# Refining a helical minibinder against a Parcubacteria glycosyl transferase

The starting design is a 67-residue minibinder whose two helices lie across a largely hydrophobic, helical face of its target, a glycosyl transferase family 1 domain-containing protein from the Parcubacteria group.

Target sequence: MKILITTGLSAGDVGGPAQYGPKLKNEFERLGHVVKISQYASIENALLKIWPSALWADKIIALDTFSVGVPSVLASRLFGKKILIRVGGDFVWSAYVNRTSEPLTLPGFYQKMPTLNLKERIIFFFTKMLINNADFLAFNTEWQRNIWEKFYKIPEHKSGVVRNFIPEKREGKLSTAKNFLWAGRLIPEKNPAILEKFRIDIATGESHEKVLDRIKNCYVAVSLAFTDICPNFILEALSFNKPFIMTRETGLGELFPLGGIFVDPLNIEEIENAIEKMLDNNVYNRYVEELKSVNLRHSWGELASEFIDIWKRL

Starting binder: MSFRRRFLSRASSFLDSLEDEFRAFIRDFKRRNGSDDDDDDDEAFDFFENFKDLLVLSVERVARRLR

A model of the two together, with the target as the first chain:
Amino acid sequence: MKILITTGLSAGDVGGPAQYGPKLKNEFERLGHVVKISQYASIENALLKIWPSALWADKIIALDTFSVGVPSVLASRLFGKKILIRVGGDFVWSAYVNRTSEPLTLPGFYQKMPTLNLKERIIFFFTKMLINNADFLAFNTEWQRNIWEKFYKIPEHKSGVVRNFIPEKREGKLSTAKNFLWAGRLIPEKNPAILEKFRIDIATGESHEKVLDRIKNCYVAVSLAFTDICPNFILEALSFNKPFIMTRETGLGELFPLGGIFVDPLNIEEIENAIEKMLDNNVYNRYVEELKSVNLRHSWGELASEFIDIWKRL
Amino acid sequence: MSFRRRFLSRASSFLDSLEDEFRAFIRDFKRRNGSDDDDDDDEAFDFFENFKDLLVLSVERVARRLR
């Protein structure tokens, strides 16, 4: 099969979107497919340049729902190609929260949608167009899938879950400093005020290798975003058996019921109590032992095969 | 040239439908907000016209390569 992977530009080779395209390409090629990755700087760049690659392809996978996803869906409809959309986030919610700094969760956003500005209205319109015209939507989590299916009225057969890469277990180190670590982009949706309030160590703008070393040496991994759909940082921390404090506004709770504490990111007292509990050595050691008993992994090869199985049904 | 003609027909039909949906979408937001804000409507339509022009240009370039 000739497979086109469309993706946006990455700010480097750190985990997440930057590794997704190349890792998928390698695994699709190992399965005997011919693969092209097309990387675009903007939605305008994609609109101008996607067409020869889209014509060449038998199947298309787009790795976002707006900047690359919208041009990919347009090309798929105009050339009669089957397209998968990899849904990793929510552009409308993110645009709103990052503009306003409002402490609004993803479910709260869709329960009572706030007044959107012009840019957000356009993103929302094109998100609906993409959903209506895609052949399949592959979510990272059932949590986000359920929110979108209900709000956008997506037929059950048009969506499913393909989990992100989950690394194999690795050796961590016991932290003597008892530091709480978060890694990611320091933007309003990640709730930076709460990270500062509780003096959480922040890893931002660092190489993936350096972030992994900090995770290996940390005490507890923390994610207190207003919503954090599938935080790769936490998945990496779990591979080192690091206990977590994580927002309930996440899709990872369905996979990791053990080894940490889930909190309401809007409840300061709950967060404070979770931090205090982690400073108790008996509680901490119990969480570490719980994590050691969990053997969740999801390889790039398994992920690629799942996408191939979806295309066989399309 | 039947593939080229079918492509251009499909593109034209899709673009017309998309524009109709976009205009309806913007009118619905205007109606709900009791809008006196014609400048916001004009900006939205200008954005969509620029998007449409870019897409039409791209479709025409592709059509010249189809035979």
């Amino acid at each position: 099969m000739k497979i086109l992977i469309t993706t946006g530009l990455s700010a480097g080779d750190v985990g997440g979107p930057a590794q997704y395209g190349p890792k998928l390409k390698n695994e699709f090629e190992r399965l005997g497919h011919v693969v092209k990755i097309s990387q675009y700087a903007s939605i305008e760049n994609a609109l101008l340049k996607i067409w020869p690659s889209a014509l060449w392809a038998d199947k298309i996978i787009a790795l976002d729902t707006f900047s690359v996803g919208v041009p990919s869906v347009l090309a798929s409809r105009l050339f009669g190609k089957k397209i998968l959309i990899r849904v990793g986030g929510d552009f409308v919610w993110s645009a709103y929260v990052n503009r306003t700094s409002e402490p609004l969760t993803l479910p709260g956003f869709y329960q009572k949608m706030p007044t959107l500005n012009l840019k957000e209205r356009i993103i929302f319109f094109f998100t609906k167009m993409l959903i209506n015209n895609a052949d399949f939507l592959a979510f990272n989590t059932e949590w986000q899938r359920n929110i979108w299916e209900k709000f956008y009225k997506i037929p059950e057969h048009k969506s499913g879950v393909v989990r992100n890469f989950i690394p194999e277990k690795r050796e961590g180190k016991l932290s003597t400093a008892k530091n709480f670590l978060w890694a990611g982009r320091l933007i309003p949706e990640k709730n930076p005020a709460i990270l500062e309030k509780f003096r959480i160590d922040i890893a931002t703008g660092e190489s993936h290798e350096k972030v992994l070393d900090r995770i290996k040496n940390c005490y507890v991994a923390v994610s207190l975003a207003f919503t954090d759909i599938c935080p790769n940082f936490i998945l990496e921390a779990l591979s080192f058996n690091k206990p977590f404090i994580m927002t309930r506004e996440t899709g990872l709770g369905e996979l990791f019921p053990l080894g940490g504490i889930f909190v309401d990111p809007l409840n300061i007292e709950e967060i404070e109590n979770a931090i205090e509990k982690m400073l108790d050595n008996n509680v901490y050691n119990r969480y570490v032992e719980e994590l050691k008993s969990v053997n969740l992994r999801h390889s790039w090869g398994e992920l690629a095969s799942e996408f191939i199985d979806i295309w066989k049904r399309l | 040239m039947s593939f080229r003609r079918r492509f251009l027909s499909r593109a034209s039909s899709f673009l017309d439908s998309l524009e109709d949906e976009f205009r309806a979408f913007i009118r619905d937001f205007k109606r709900r907000n009791g809008s006196d804000d014609d400048d916001d409507d004009d900006e939205a339509f200008d954005f969509f016209e620029n998007f449409k022009d870019l897409l039409v240009l791209s479709v025409e370039r592709v059509a010249r390569r189809l035979r």

The binder's first helix runs from target L78 and F79 to target F124 and F125. Its second helix returns from target L118 and I122 to target L47, L48 and W51. Nothing here is measured: structures and binding outcomes alike are computed. Each design modifies the best one so far, called the reference, and is compared with it.

## 1. D40->N

Binder D40, in helix 2, grazes target L118. When it becomes asparagine, predicted binding stays put. N40 lightly touches target L118 and R121, and binder F14 picks up target R77. The charge seems dispensable in this setting, and the starting design remains the reference.

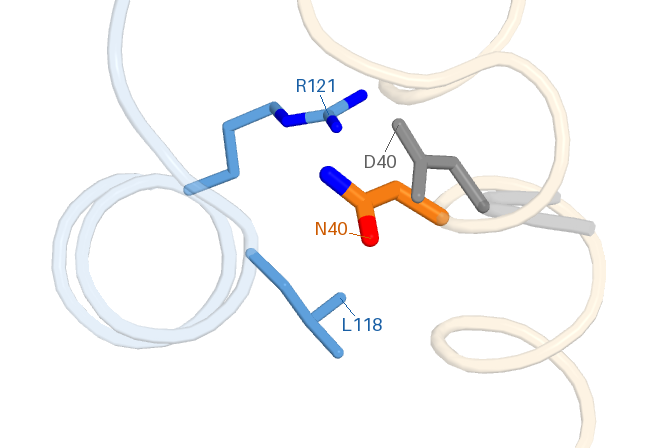
D40->N beside target L118 and R121, with the old side chain gray, the new one orange and target residues blue. In every panel, a dashed line is a polar contact in that particular model; a bond that most other predictions lack is treated as absent in the text.

## 2. F48->Y

In helix 2, binder F48 rests against target F126. The F48->Y variant is expected to bind about as well as the reference. The tyrosine holds no lasting contact, which suggests that this ring pairing contributes little. The substitution is not kept.

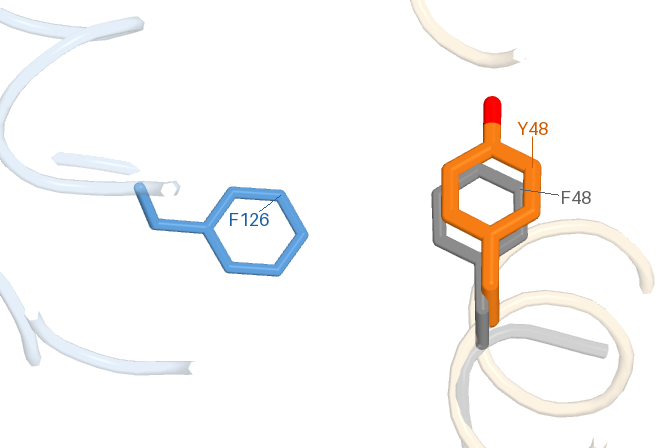
F48->Y beside target F126.

## 3. L18->M

Binder L18, midway along helix 1, meets target F125 and M129. The predicted affinity with L18->M roughly equals that of the reference. Methionine retains only F125, but another flexible hydrophobic chain apparently suffices. Leucine stays.

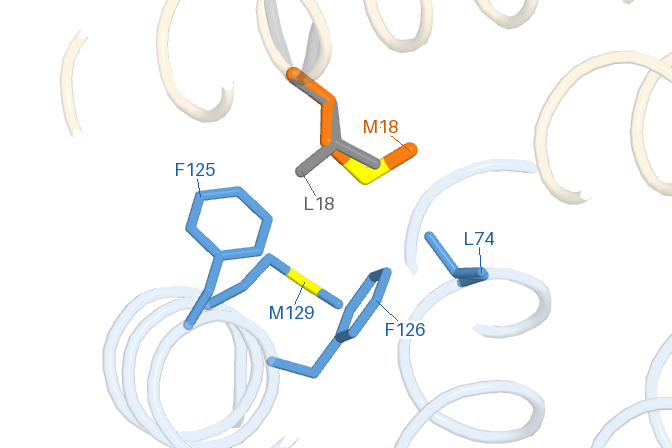
L18->M among target L74, F125, F126 and M129.

## 4. R61->M

Binder R61, late in helix 2, brushes target L48. On this prediction, R61->M would leave binding much the same. Methionine finds no steady partner, probably sacrificing little, and is not carried forward.

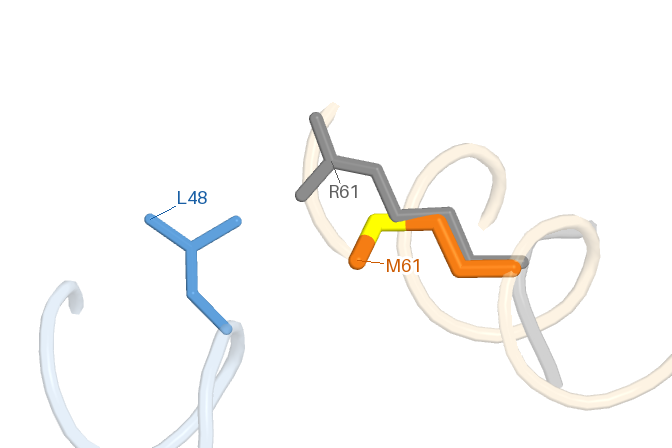
R61->M near target L48.

## 5. R10->E and L18->N

In helix 1, binder R10 hydrogen-bonds to the backbone of target L78, while binder L18 lies against target F125 and M129. The computed verdict on the pair is a large loss, and both are discarded.

The variant cannot be placed reliably on the target, so its contacts are unknown. Glutamate cannot donate arginine's hydrogen bond, and asparagine brings a polar amide to a hydrophobic patch. Either or both could be responsible.

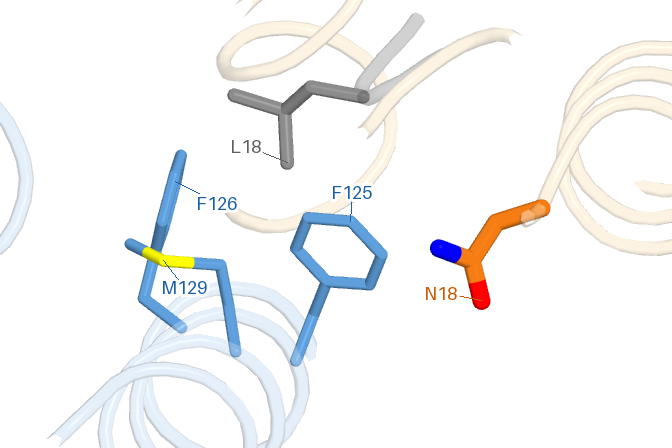
L18->N laid onto the earlier design's pose, with target F125, F126 and M129.

## 6. I26->M

Binder I26, in helix 1, has no consistent contact with the target. With I26->M in place, the binder is predicted to outbind the reference by a wide margin.

M26 just reaches target R121, and binder L55 gains packing against target L74. An unbranched side chain may let the helices settle better, but these modest changes do not explain so large an effect. This design becomes the reference.

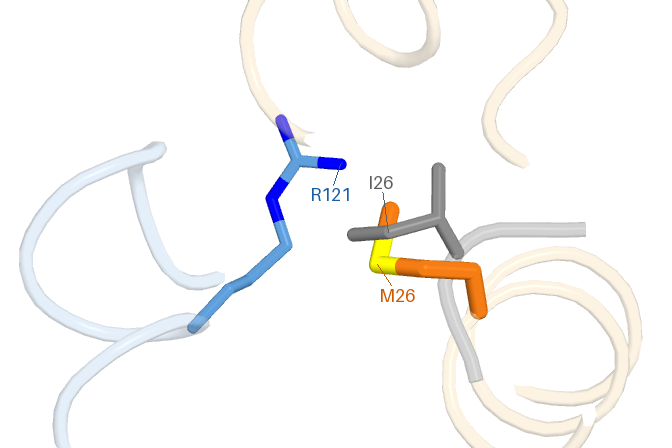
I26->M beside target R121.

## 7. L54->A and L66->F

Binder L54, in helix 2, nestles against target E44, L47 and L48, while binder L66, in the terminal loop, skims target L55. With both substitutions, predicted binding goes down.

F66 now presses on target L55, but A54 loses its hold on the target. The lost leucine packing plausibly outweighs the new contact, though neither substitution is tested alone. Neither is kept.

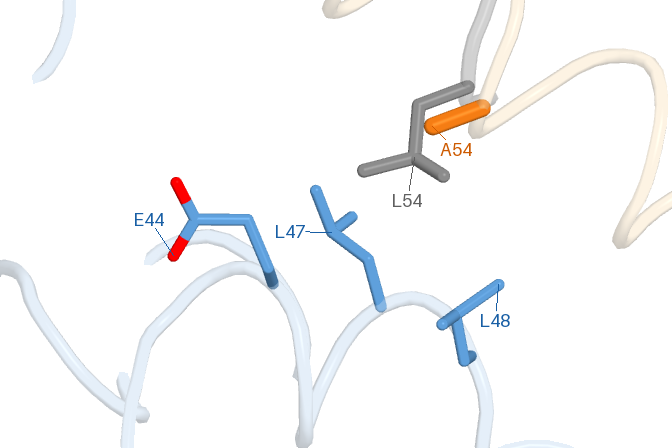
L54->A facing target E44, L47 and L48.

## 8. F3->Q and F48->Y

In the current reference, binder F3, early in helix 1, contacts target L55 and F79, and binder F48 grazes target F125. The double variant is expected to bind less tightly than the reference.

Neither new residue maintains a contact. Because F48->Y is tolerated in design 2, losing the F3 ring is the likelier cause, although the background differs. The reference stands.

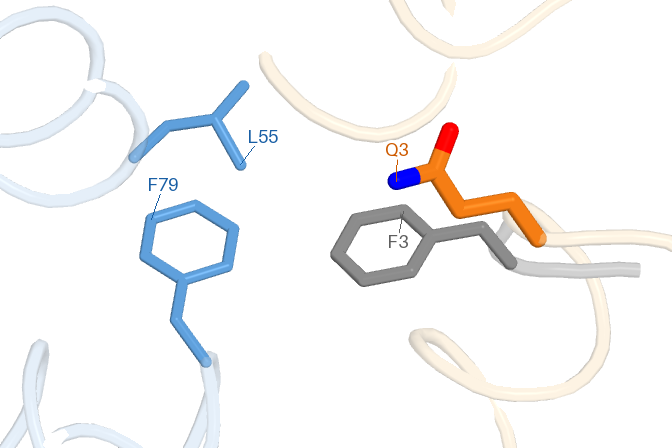
F3->Q near target L55 and F79.

## 9. E43->I

Binder E43, in helix 2, makes only glancing contact with target L118. The modelled affinity with E43->I trails that of the reference. Isoleucine actually packs against L118, so the contacts do not explain the loss. A partly exposed position may simply suit a charged residue, and glutamate is retained.

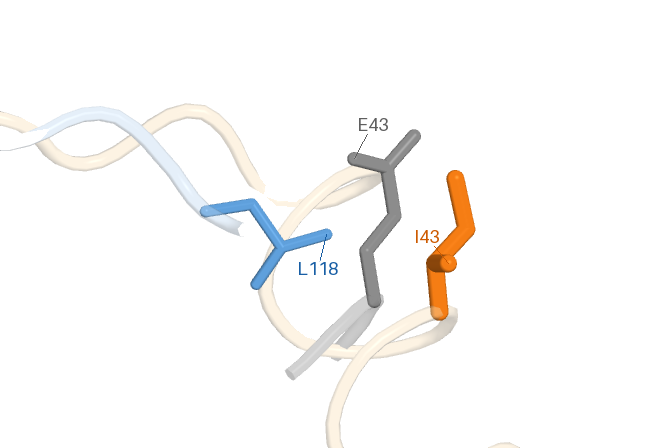
E43->I beside target L118.

## 10. L18->I

Binder L18 now leans on target F125. On this prediction, L18->I would make binding weaker. Isoleucine keeps that contact, but binder R10 and A11 lose their packing with target L78, and binder F29 loses target F124.

Branching next to the backbone, which leucine and methionine both lack, may shift how helix 1 sits. The substitution is dropped.

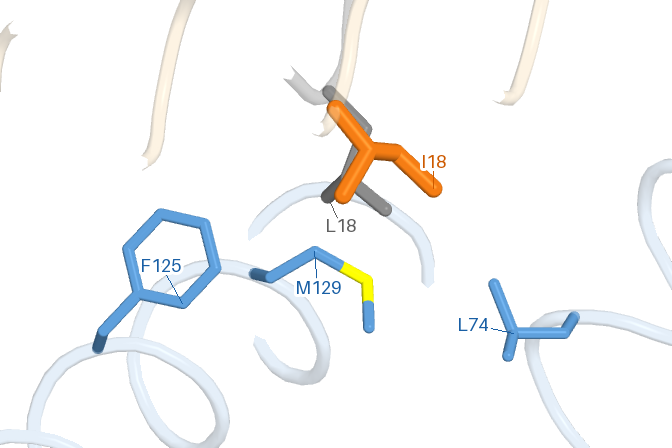
L18->I among target L74, F125 and M129.

## 11. F29->Y and L55->M

Binder F29, late in helix 1, touches target L116, R121 and F124. Binder L55, in helix 2, touches target L47, W51 and L74. The computed verdict on replacing both is a gain.

Y29 gives up F124 but keeps its other partners and hydrogen-bonds to the backbone of target L116. M55 preserves the leucine's contacts. Binder M26 and V59 gain packing with target R121 and W51 respectively, while binder R10 loses packing with target L78. Loops often leave backbone groups available to a tyrosine hydroxyl, making the new bond a plausible contributor, but the gain belongs to the pair. Both enter the reference.

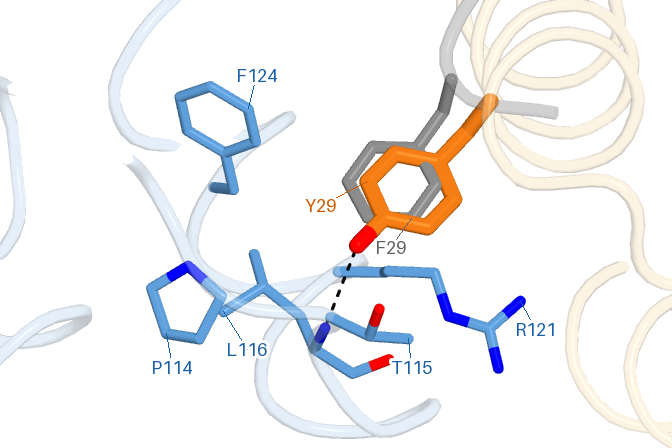
F29->Y with target P114, T115, L116, R121 and F124.

## 12. F14->M and A44->E

Binder F14, in helix 1, covers target L74, R77 and L78, while binder A44, in helix 2, scarcely reaches target L118. With both substitutions in place, the binder is predicted to outbind the reference.

M14 exchanges target L74 for W51, and binder E44 lies against target L118. Binder R10, L18 and L54 gain packing with target L78, L74 and L47 respectively, while binder F48 loses target F126 and binder M55 loses target L47. Methionine's flexibility and glutamate's reach could each help, and this comparison cannot separate them. The design becomes the reference.

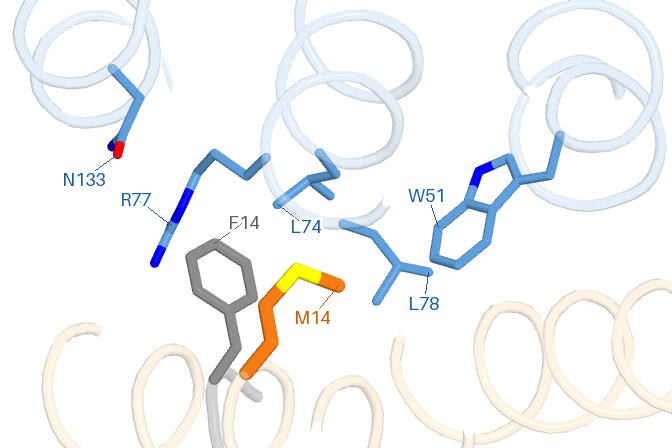
F14->M among target W51, L74, R77, L78 and N133.

## 13. E44->A and V62->S

Binder E44 contacts target L118, and binder V62, far along the same helix, sits against target W51 and F79. With these substitutions, predicted binding falls.

A44 only grazes L118, and S62 trades target F79 for P52. Binder L18, M26 and L57 lose contacts, although binder M14 and L66 gain some. Shortening position 44 and putting a hydroxyl beside aromatic rings may both be costly. Neither is adopted.

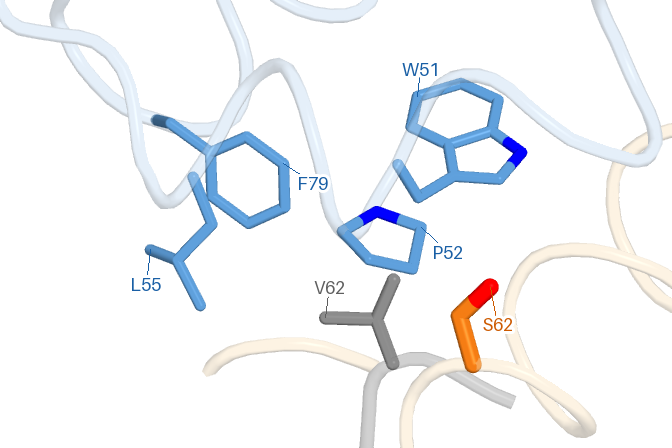
V62->S with target W51, P52, L55 and F79.

## 14. L54->T and S58->A

Binder L54 meets target E44, L47 and L48. One turn along, binder S58 hydrogen-bonds to the backbone of target L47 and L48 and touches target L48 and W51. The variant is expected to bind about as well as the reference.

T54 keeps the leucine's partners, unlike alanine in design 7. A58 retains only W51, but new packing by binder M14, R61 and V62 may offset the missing hydrogen bonds. The reference is unchanged.

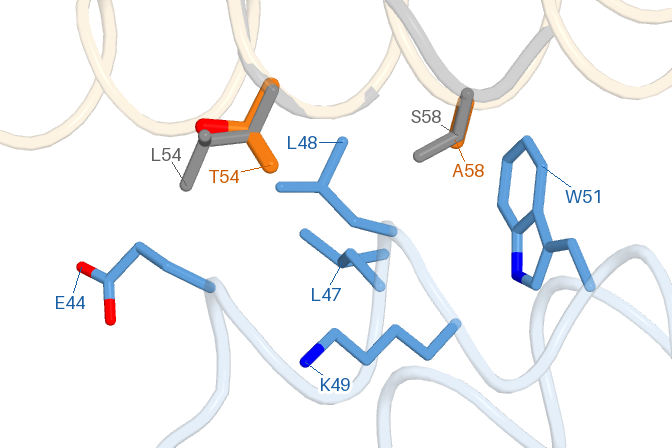
S58->A and L54->T with target E44, L47, L48, K49 and W51.

## 15. F7->L and E21->D

In helix 1, binder F7 rests on target L78 and F79, and binder E21 on target F125. The computed affinity with the two smaller residues about equals that of the reference.

Both keep their partners, which probably explains the tolerance. Elsewhere, gains by binder M14, V59 and V62 accompany losses by binder M55, L57 and R61. The pair is not carried forward.

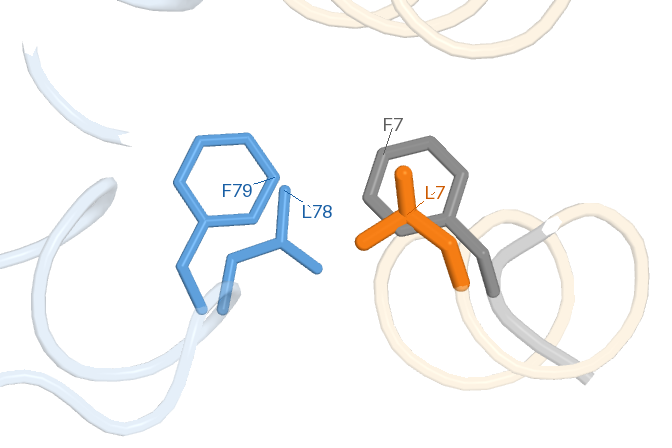
F7->L beside target L78 and F79.

## 16. E44->A

Binder E44, which lies against target L118, now changes alone. On this prediction, E44->A would make binding weaker.

Alanine hardly reaches L118, and binder L18, M26 and L57 lose target L74, I122 and L48 respectively, just as in design 13. This isolates a contribution from the glutamate, which stays. With no salt bridge evident at this position, its longer side chain may be what helps seat the binder.

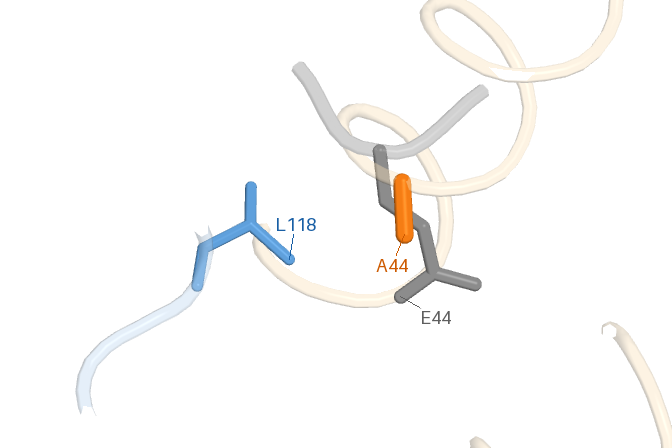
E44->A beside target L118.

## 17. R61->A

In the reference, binder R61 hydrogen-bonds to the backbone of target L48. With R61->A in place, the binder is predicted to roughly match the reference. Alanine makes no lasting contact, echoing design 4 and suggesting that this bond adds little, perhaps because water can replace it. Arginine remains.

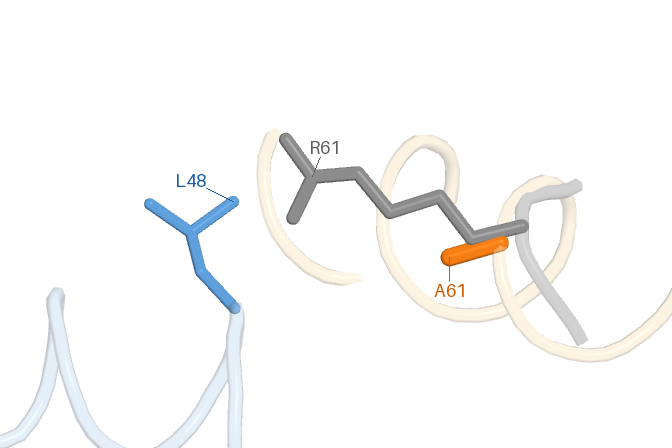
R61->A near target L48.

## The resulting binder

Design 12 is the best overall, carrying F14->M, I26->M, F29->Y, A44->E and L55->M. It is predicted to bind far better than the starting design, and its interface is modelled with confidence.

Final binder: MSFRRRFLSRASSMLDSLEDEFRAFMRDYKRRNGSDDDDDDDEEFDFFENFKDLMVLSVERVARRLR

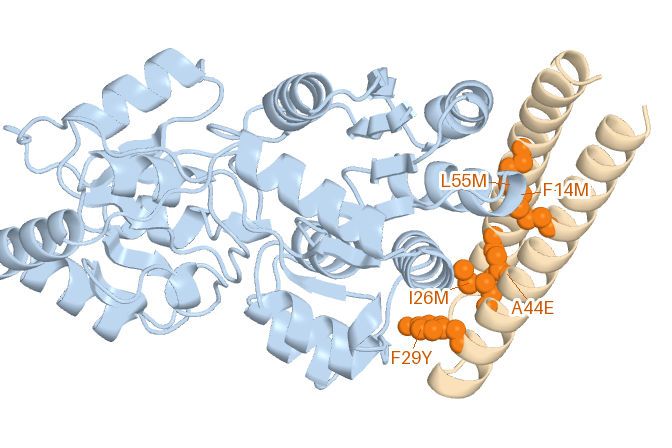
The whole final complex, with the target pale blue, the binder pale orange and side chains that differ from the start as orange spheres.

## What the target wants from a binder

The predictions favor broad hydrophobic coverage from both helices. Binder positions 7, 11 and 14 cover target L78, and binder L18, F22 and F25 surround target F125. Binder F47 and F51 meet target F126, while binder M55, V59 and V62 gather around target W51. Several of these positions are never varied, so their importance is inferred from the structure alone.

Near target L116, L118 and R121, the favored binder has methionine at 26 and glutamate at 44, each supported by a single substitution. Tyrosine at 29, bonding to the target's loop backbone, is favored together with methionine at 55. Position 18 suits leucine or methionine, and position 54 appears to need more bulk than alanine. Binder positions 40, 48 and 61 tolerate the single substitutions tried.

On the binder, the predictions advise against isoleucine at 18 or 43 and alanine at 44. With less certainty, since the evidence comes from paired substitutions, they also discourage polar residues at the hydrophobic positions 3, 18 and 62, and charge reversal at 10.